# Designing a minibinder against a bacterial 8-oxo-dGTP diphosphatase

Target sequence: MNHYKVVAAVIEHNGEVLCVQKGESKFDYLRYKYEFPGGKIEPGELEQDALLREIEEELDLQITVTHKIAVVNHQYPDFMVTLTAFLCLTSTRELKLTEHINANWLPKEHLKTLNWVGADQPIVERLQHL

Starting binder sequence: SRREALERARRRYEELAERVARLAEGNPKAELSLRVARSIVKQNAALDQVLTINEFLQELAEELEAQ

Computed backbone of the complex, before any changes:
Amino acid sequence: MNHYKVVAAVIEHNGEVLCVQKGESKFDYLRYKYEFPGGKIEPGELEQDALLREIEEELDLQITVTHKIAVVNHQYPDFMVTLTAFLCLTSTRELKLTEHINANWLPKEHLKTLNWVGADQPIVERLQHL
Amino acid sequence: SRREALERARRRYEELAERVARLAEGNPKAELSLRVARSIVKQNAALDQVLTINEFLQELAEELEAQ
């Protein structure tokens, strides 16, 4: 069973957090669900560099990484993920969706209006208490 | 069927949204929460998303009734 090491960005702008919607997937527990944007860490790559690269590739967005806010180990039916989440800031909401099918900016108190992938649910919970 | 489940979820959504609308009258925070929920359903009417909104609205209605 595969075990992926991934990073995710909790990107804040004007008091709201960027939420992105996954597209079609062979895994029903990921299909069309929301996540914080990010991706897999490549061999030899630092977490922060992976995050900047993934956000640039997926969103064409410049971010400043501030600090780590959570590490989540999550078992999906077909694979395991260790997700490290960072709080990030951006100066603009201009972005391009190259991988995701939708994006929403929401205040933290409204994040539970979206149906999140399993690994990101603990991050959503953490944000309710910050 | 999946279609029937979606129809039930959407009827429940309409009921919950109307209930919250009445309870939230004059409460700007609750009114904003309802507007966000409505916006999400308009963007994404898939079964799982509508069910998530229904849970959110149910909890909100219960909070407003307890005040």

Every structure and every statement about binding here comes from computation, not from experiment.

## The binder's second and third helices

The first step swaps the binder's leucine 32 to lysine, and the design ranks lower than the start. Neither version settles into a reliable pose on the target, so no contacts can explain why a positive charge on helix 2 fares worse.

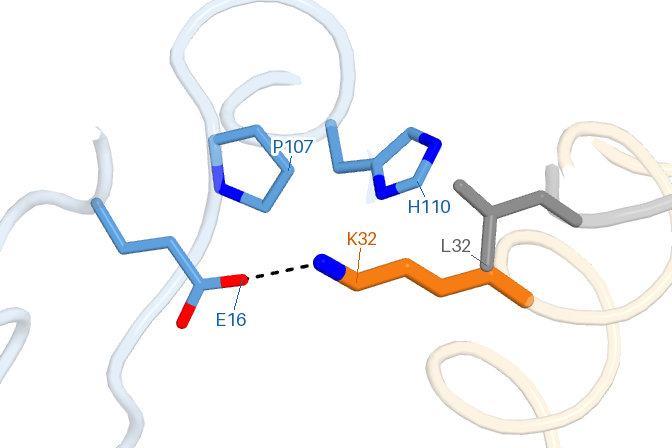
Leucine 32 to lysine with target Glu16, Pro107 and His110, the old side chain in gray, the new in orange and the target's residues in blue. The close-ups each come from a single predicted structure, whose polar contacts are dashed; the text follows the consensus of the predictions, so the two can differ.

Phenylalanine 56 to leucine, on helix 3, is a predicted loss. The swap trades an aromatic ring for a smaller greasy group, but with the placement still uncertain, the cause is unclear.

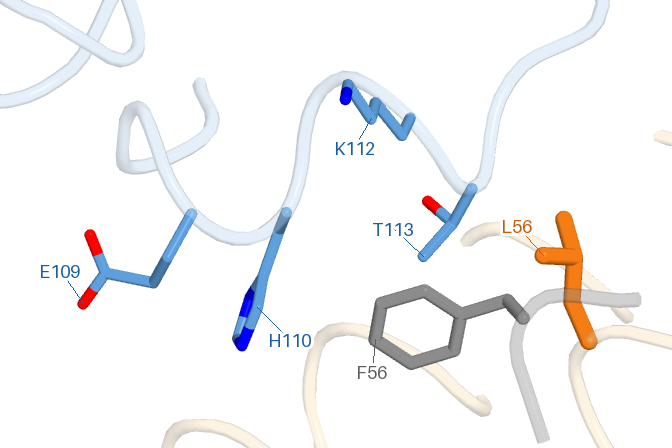
Phenylalanine 56 to leucine with target Glu109, His110, Lys112 and Thr113.

Glutamine 43 to isoleucine, on helix 2, also ranks lower. It removes an amide capable of hydrogen bonding, though again there is no dependable pose to interpret. The start remains the running best.

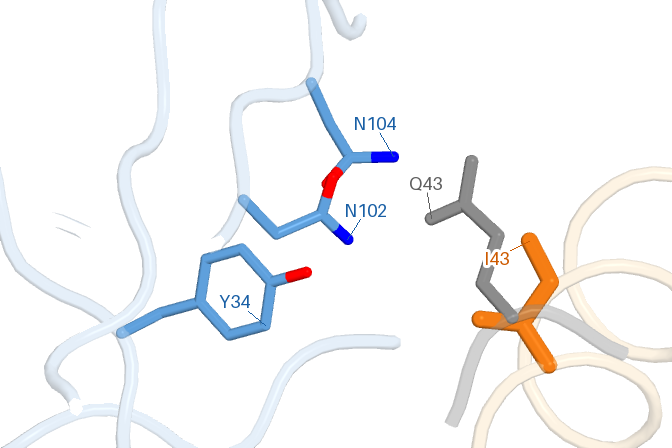
Glutamine 43 to isoleucine with target Tyr34, Asn102 and Asn104.

Pairing leucine 32 to glutamate with phenylalanine 56 to tyrosine gives a large predicted gain. A defined interface now appears: binder Glu32 lies against target His110, and binder Tyr56 against target Lys112 and Thr113. Both swaps add polar groups, which plausibly suit this polar surface, but their shares cannot be separated. Both go into the new running best.

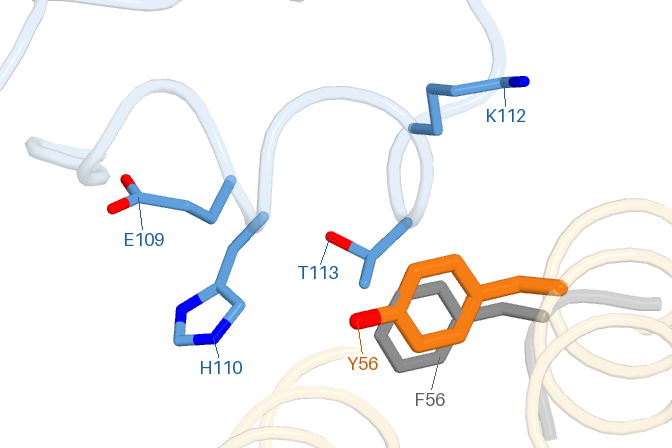
Phenylalanine 56 to tyrosine with target Glu109, His110, Lys112 and Thr113.

## Around the target's His110 to Asn115

Next come three swaps together: serine 33 to leucine, valine 36 to tyrosine and tyrosine 56 to leucine. Predicted binding is sharply reduced. In the running best, binder Ser33 hydrogen-bonds to target His110 and binder Val36 rests on the same residue; the variant has no convincing pose. Two bulkier side chains may crowd the histidine, and the loss of Tyr56's ring against target Lys112 and Thr113 could matter too.

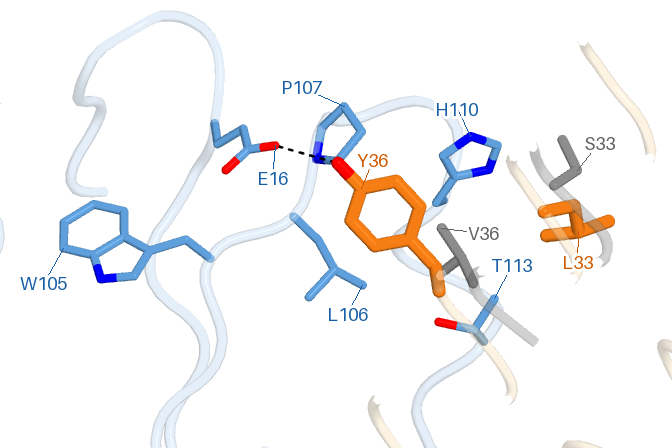
Valine 36 to tyrosine and serine 33 to leucine with target Leu106, Pro107, His110 and Thr113.

Glutamate 32 to glutamine with glutamine 49 to isoleucine ranks far lower, and the docking becomes uncertain. Binder Gln49, on helix 3, hydrogen-bonds to the backbone of target Thr113 and Asn115, which isoleucine's side chain cannot do. That is a likely cost, although the binder also loses its charge beside target His110.

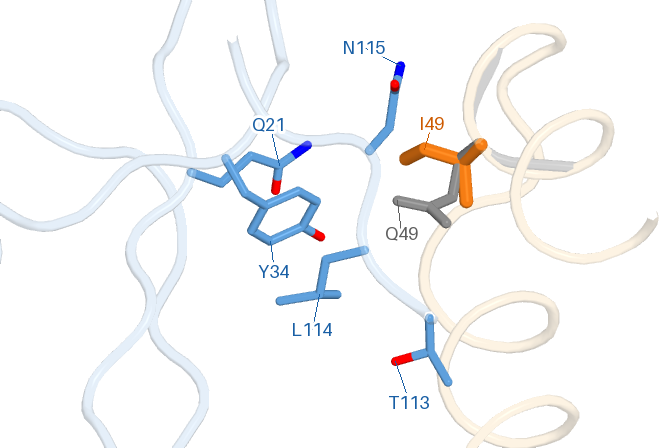
Glutamine 49 to isoleucine, overlaid on the earlier pose, with target Thr113, Leu114 and Asn115.

Isoleucine 40 to tryptophan plus glutamine 49 to leucine is predicted to destabilize the complex severely. Binder Ile40 makes a hydrophobic contact with target Leu114, where tryptophan may be too large, while leucine at 49 again forfeits the backbone hydrogen bonds. Either could account for the loss of a clear pose.

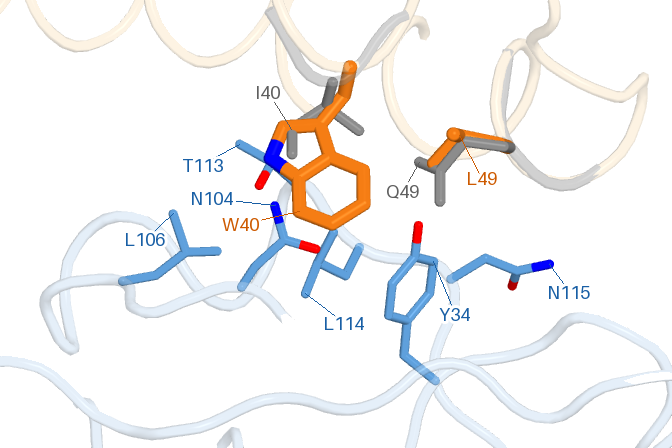
Isoleucine 40 to tryptophan and glutamine 49 to leucine, overlaid on the earlier pose, with target Leu106, Thr113, Leu114 and Asn115.

Serine 33 to glycine, on its own, greatly improves predicted binding. The serine's hydrogen bond to target His110 disappears, and glycine only grazes that residue. In exchange, binder Glu32 gains a hydrogen bond to His110, and binder Val36 now also reaches target Leu106 and Thr113, though binder Thr52 loses a hydrogen bond to target Asn115. Removing the side chain probably lets helix 2 sit more snugly, which can be worth more than a single polar contact. Gly33 joins the running best.

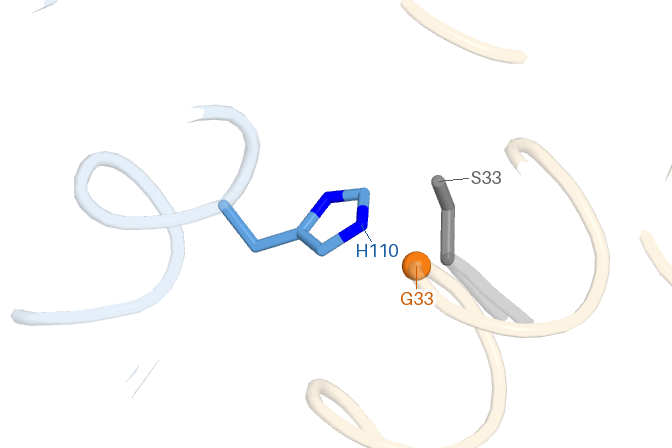
Serine 33 to glycine with target His110.

## The periphery and the binder's connecting loop

A step combining glutamate 15 to arginine, valine 41 to isoleucine and glutamine 58 to glutamate produces a large predicted loss. These positions, one on each binder helix, make no consistent contact with the target before or after. Binder Gln43 stops packing against target Asn102, but the contacts do little to explain so large a drop.

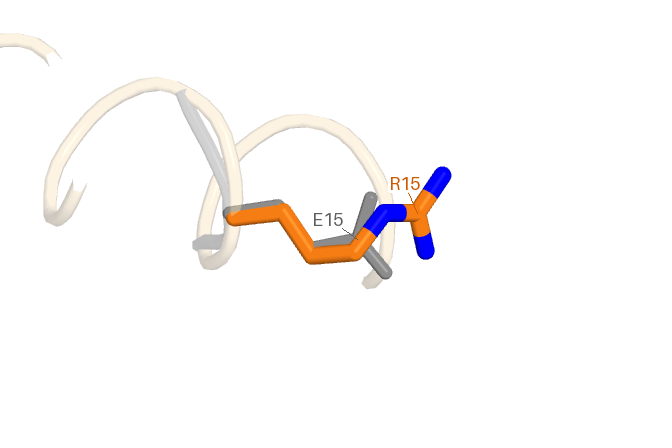
Glutamate 15 to arginine, with no target residue near enough to draw.

With asparagine 44 to tyrosine and aspartate 48 to threonine, the design ranks far lower and can no longer be placed reliably. Binder Asn44, in the loop between helices 2 and 3, had hydrogen-bonded to target Tyr34, and binder Asp48 to target Asn115. Both replacements carry hydroxyls, but their different shapes may not reproduce those bonds.

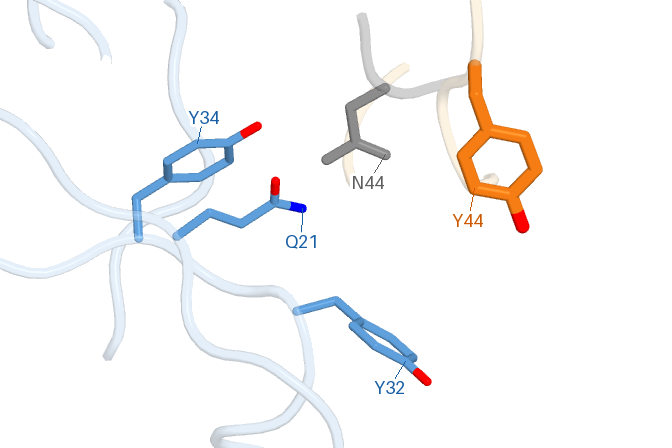
Asparagine 44 to tyrosine, overlaid on the earlier pose, with target Gln21, Tyr32 and Tyr34.

Glutamine 49 to alanine alongside tyrosine 56 to phenylalanine strongly reduces predicted binding, leaving no trustworthy pose. In the running best, binder Tyr56 hydrogen-bonds to target His110 as well as lying on Lys112 and Thr113. Phenylalanine keeps the ring but lacks the hydroxyl, and alanine cannot replace Gln49's bonds to the target backbone, so two polar anchors probably go at once.

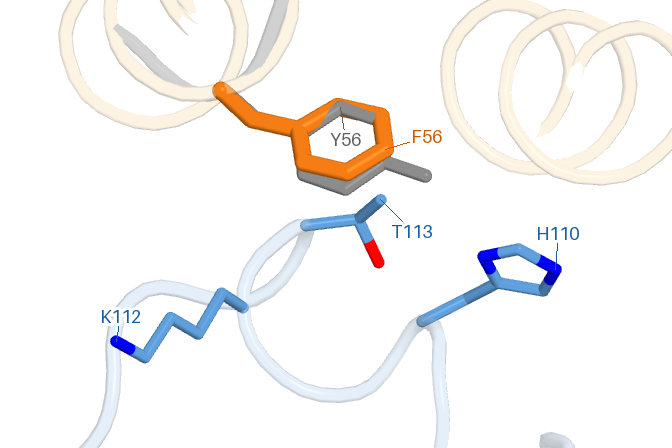
Tyrosine 56 to phenylalanine, overlaid on the earlier pose, with target His110, Lys112 and Thr113.

Alanine 45 to proline, alanine 46 to glycine and glutamine 58 to glutamate are together predicted to stabilize the complex. None of the three holds a lasting target contact in either design, so the effect looks indirect; proline and glycine may reshape the loop. Binder Gln49 gains packing against target Leu114. On the other hand, binder Asn44 loses its bond to target Tyr34, binder Gln43 loses its packing on target Asn102, and binder Glu32 comes close to the similarly charged target Glu109. The contacts give no clean explanation, but all three swaps are carried into the running best.

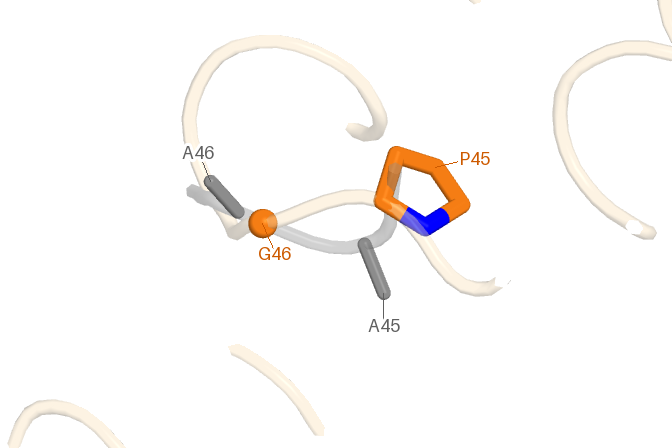
Alanine 45 to proline and alanine 46 to glycine, with no target residue near enough to draw.

## Facing the target's Thr113, Leu114 and Asn115

Threonine 52 to asparagine is a large predicted loss. Binder Thr52 nestles against target Leu114 and Asn115, whereas the variant has no well-defined pose. Threonine's compact, branched shape and its methyl group probably fit this spot better than a more polar amide does.

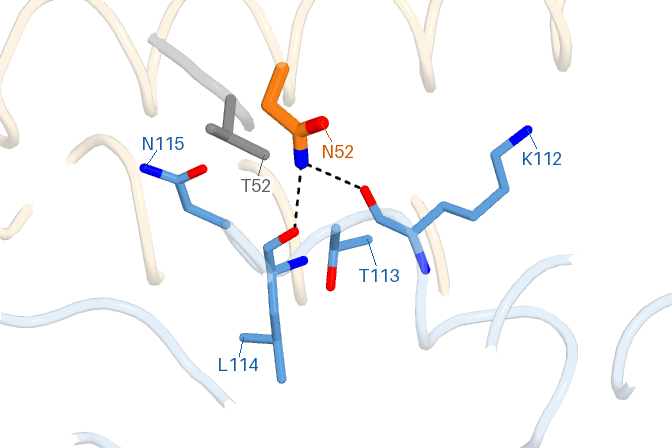
Threonine 52 to asparagine with target Lys112, Thr113, Leu114 and Asn115.

Glutamine 49 to arginine ranks far lower, and the pose becomes unreliable. This swap isolates binder position 49, where glutamine bonds to the backbone of target Thr113 and Asn115 and packs against Leu114. Arginine can donate hydrogen bonds, but it is longer, charged and unable to accept them through its side chain. The site therefore seems to need glutamine's particular reach and amide.

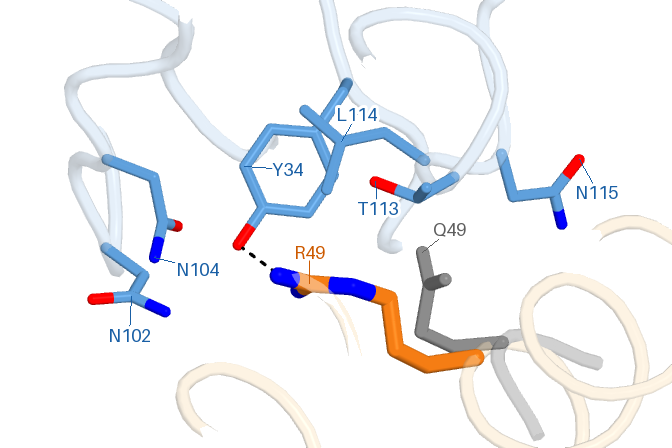
Glutamine 49 to arginine with target Tyr34, Thr113, Leu114 and Asn115.

Combining glutamate 32 to methionine, isoleucine 40 to leucine and aspartate 48 to arginine is predicted to destabilize the complex greatly, and no firm pose remains. Methionine removes the like-charge pairing with target Glu109, but also gives up the hydrogen bond to His110. Leucine changes the branching where binder Ile40 meets target Thr113 and Leu114, and arginine reverses the charge where binder Asp48 just brushes target Asn115. No one swap can be blamed.

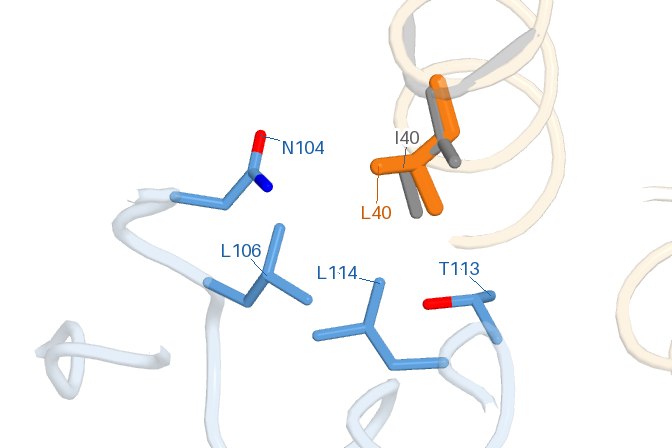
Isoleucine 40 to leucine, overlaid on the earlier pose, with target Leu106, Thr113 and Leu114.

For glutamine 49 to tyrosine with threonine 52 to leucine, predicted binding is much reduced and the placement is again uncertain. The binder loses the amide that bonds to the target backbone and puts two larger side chains against target Leu114 and Asn115, where there may be little room.

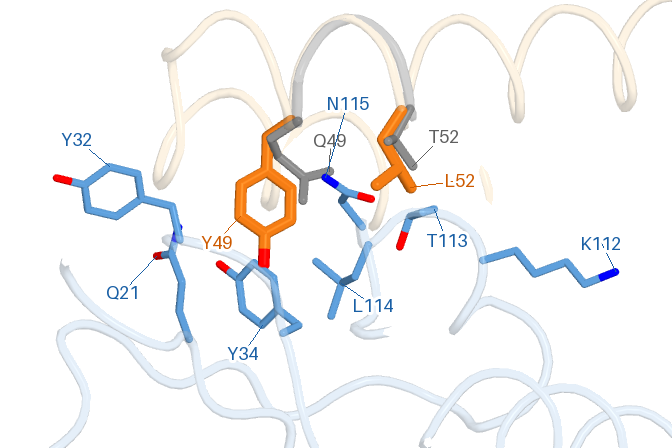
Glutamine 49 to tyrosine and threonine 52 to leucine, overlaid on the earlier pose, with target Thr113, Leu114 and Asn115.

## What this target wants

The best design overall carries Glu32, Gly33, Pro45, Gly46, Tyr56 and Glu58. It ranks far higher than the start, and its interface is predicted with confidence.

Final binder sequence: SRREALERARRRYEELAERVARLAEGNPKAEEGLRVARSIVKQNPGLDQVLTINEYLEELAEELEAQ

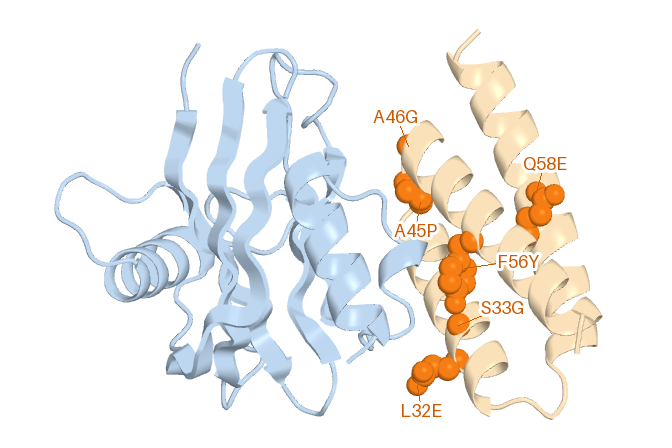
The whole final complex, with the target in pale blue, the binder in pale orange and the side chains that differ from the start as orange spheres.

The predictions favor two helices laid against the target's stretch from His110 to Asn115. Around target His110, they favor hydrogen-bonding partners at binder positions 32 and 56, here glutamate and tyrosine, with glycine leaving room at 33. The tyrosine's ring also covers target Lys112 and Thr113.

Across target Leu106, Thr113 and Leu114, the modelled packing comes from compact, branched binder residues: Val36, Ile40, Thr52 and Ile53, the last of which is never varied. Two binder glutamines add polar anchors, Gln43 to target Asn102 and Asn104, and Gln49 to the backbone of target Thr113 and Asn115. The proline and glycine in the binder's loop are favored only as a package with Glu58.

The clearest swaps to avoid are arginine at 49 and asparagine at 52, each a large predicted loss by itself. Every other design that replaces Gln49, or adds bulk at 33, 36, 40 or 52, also ranks far lower, though that evidence comes only from combined swaps.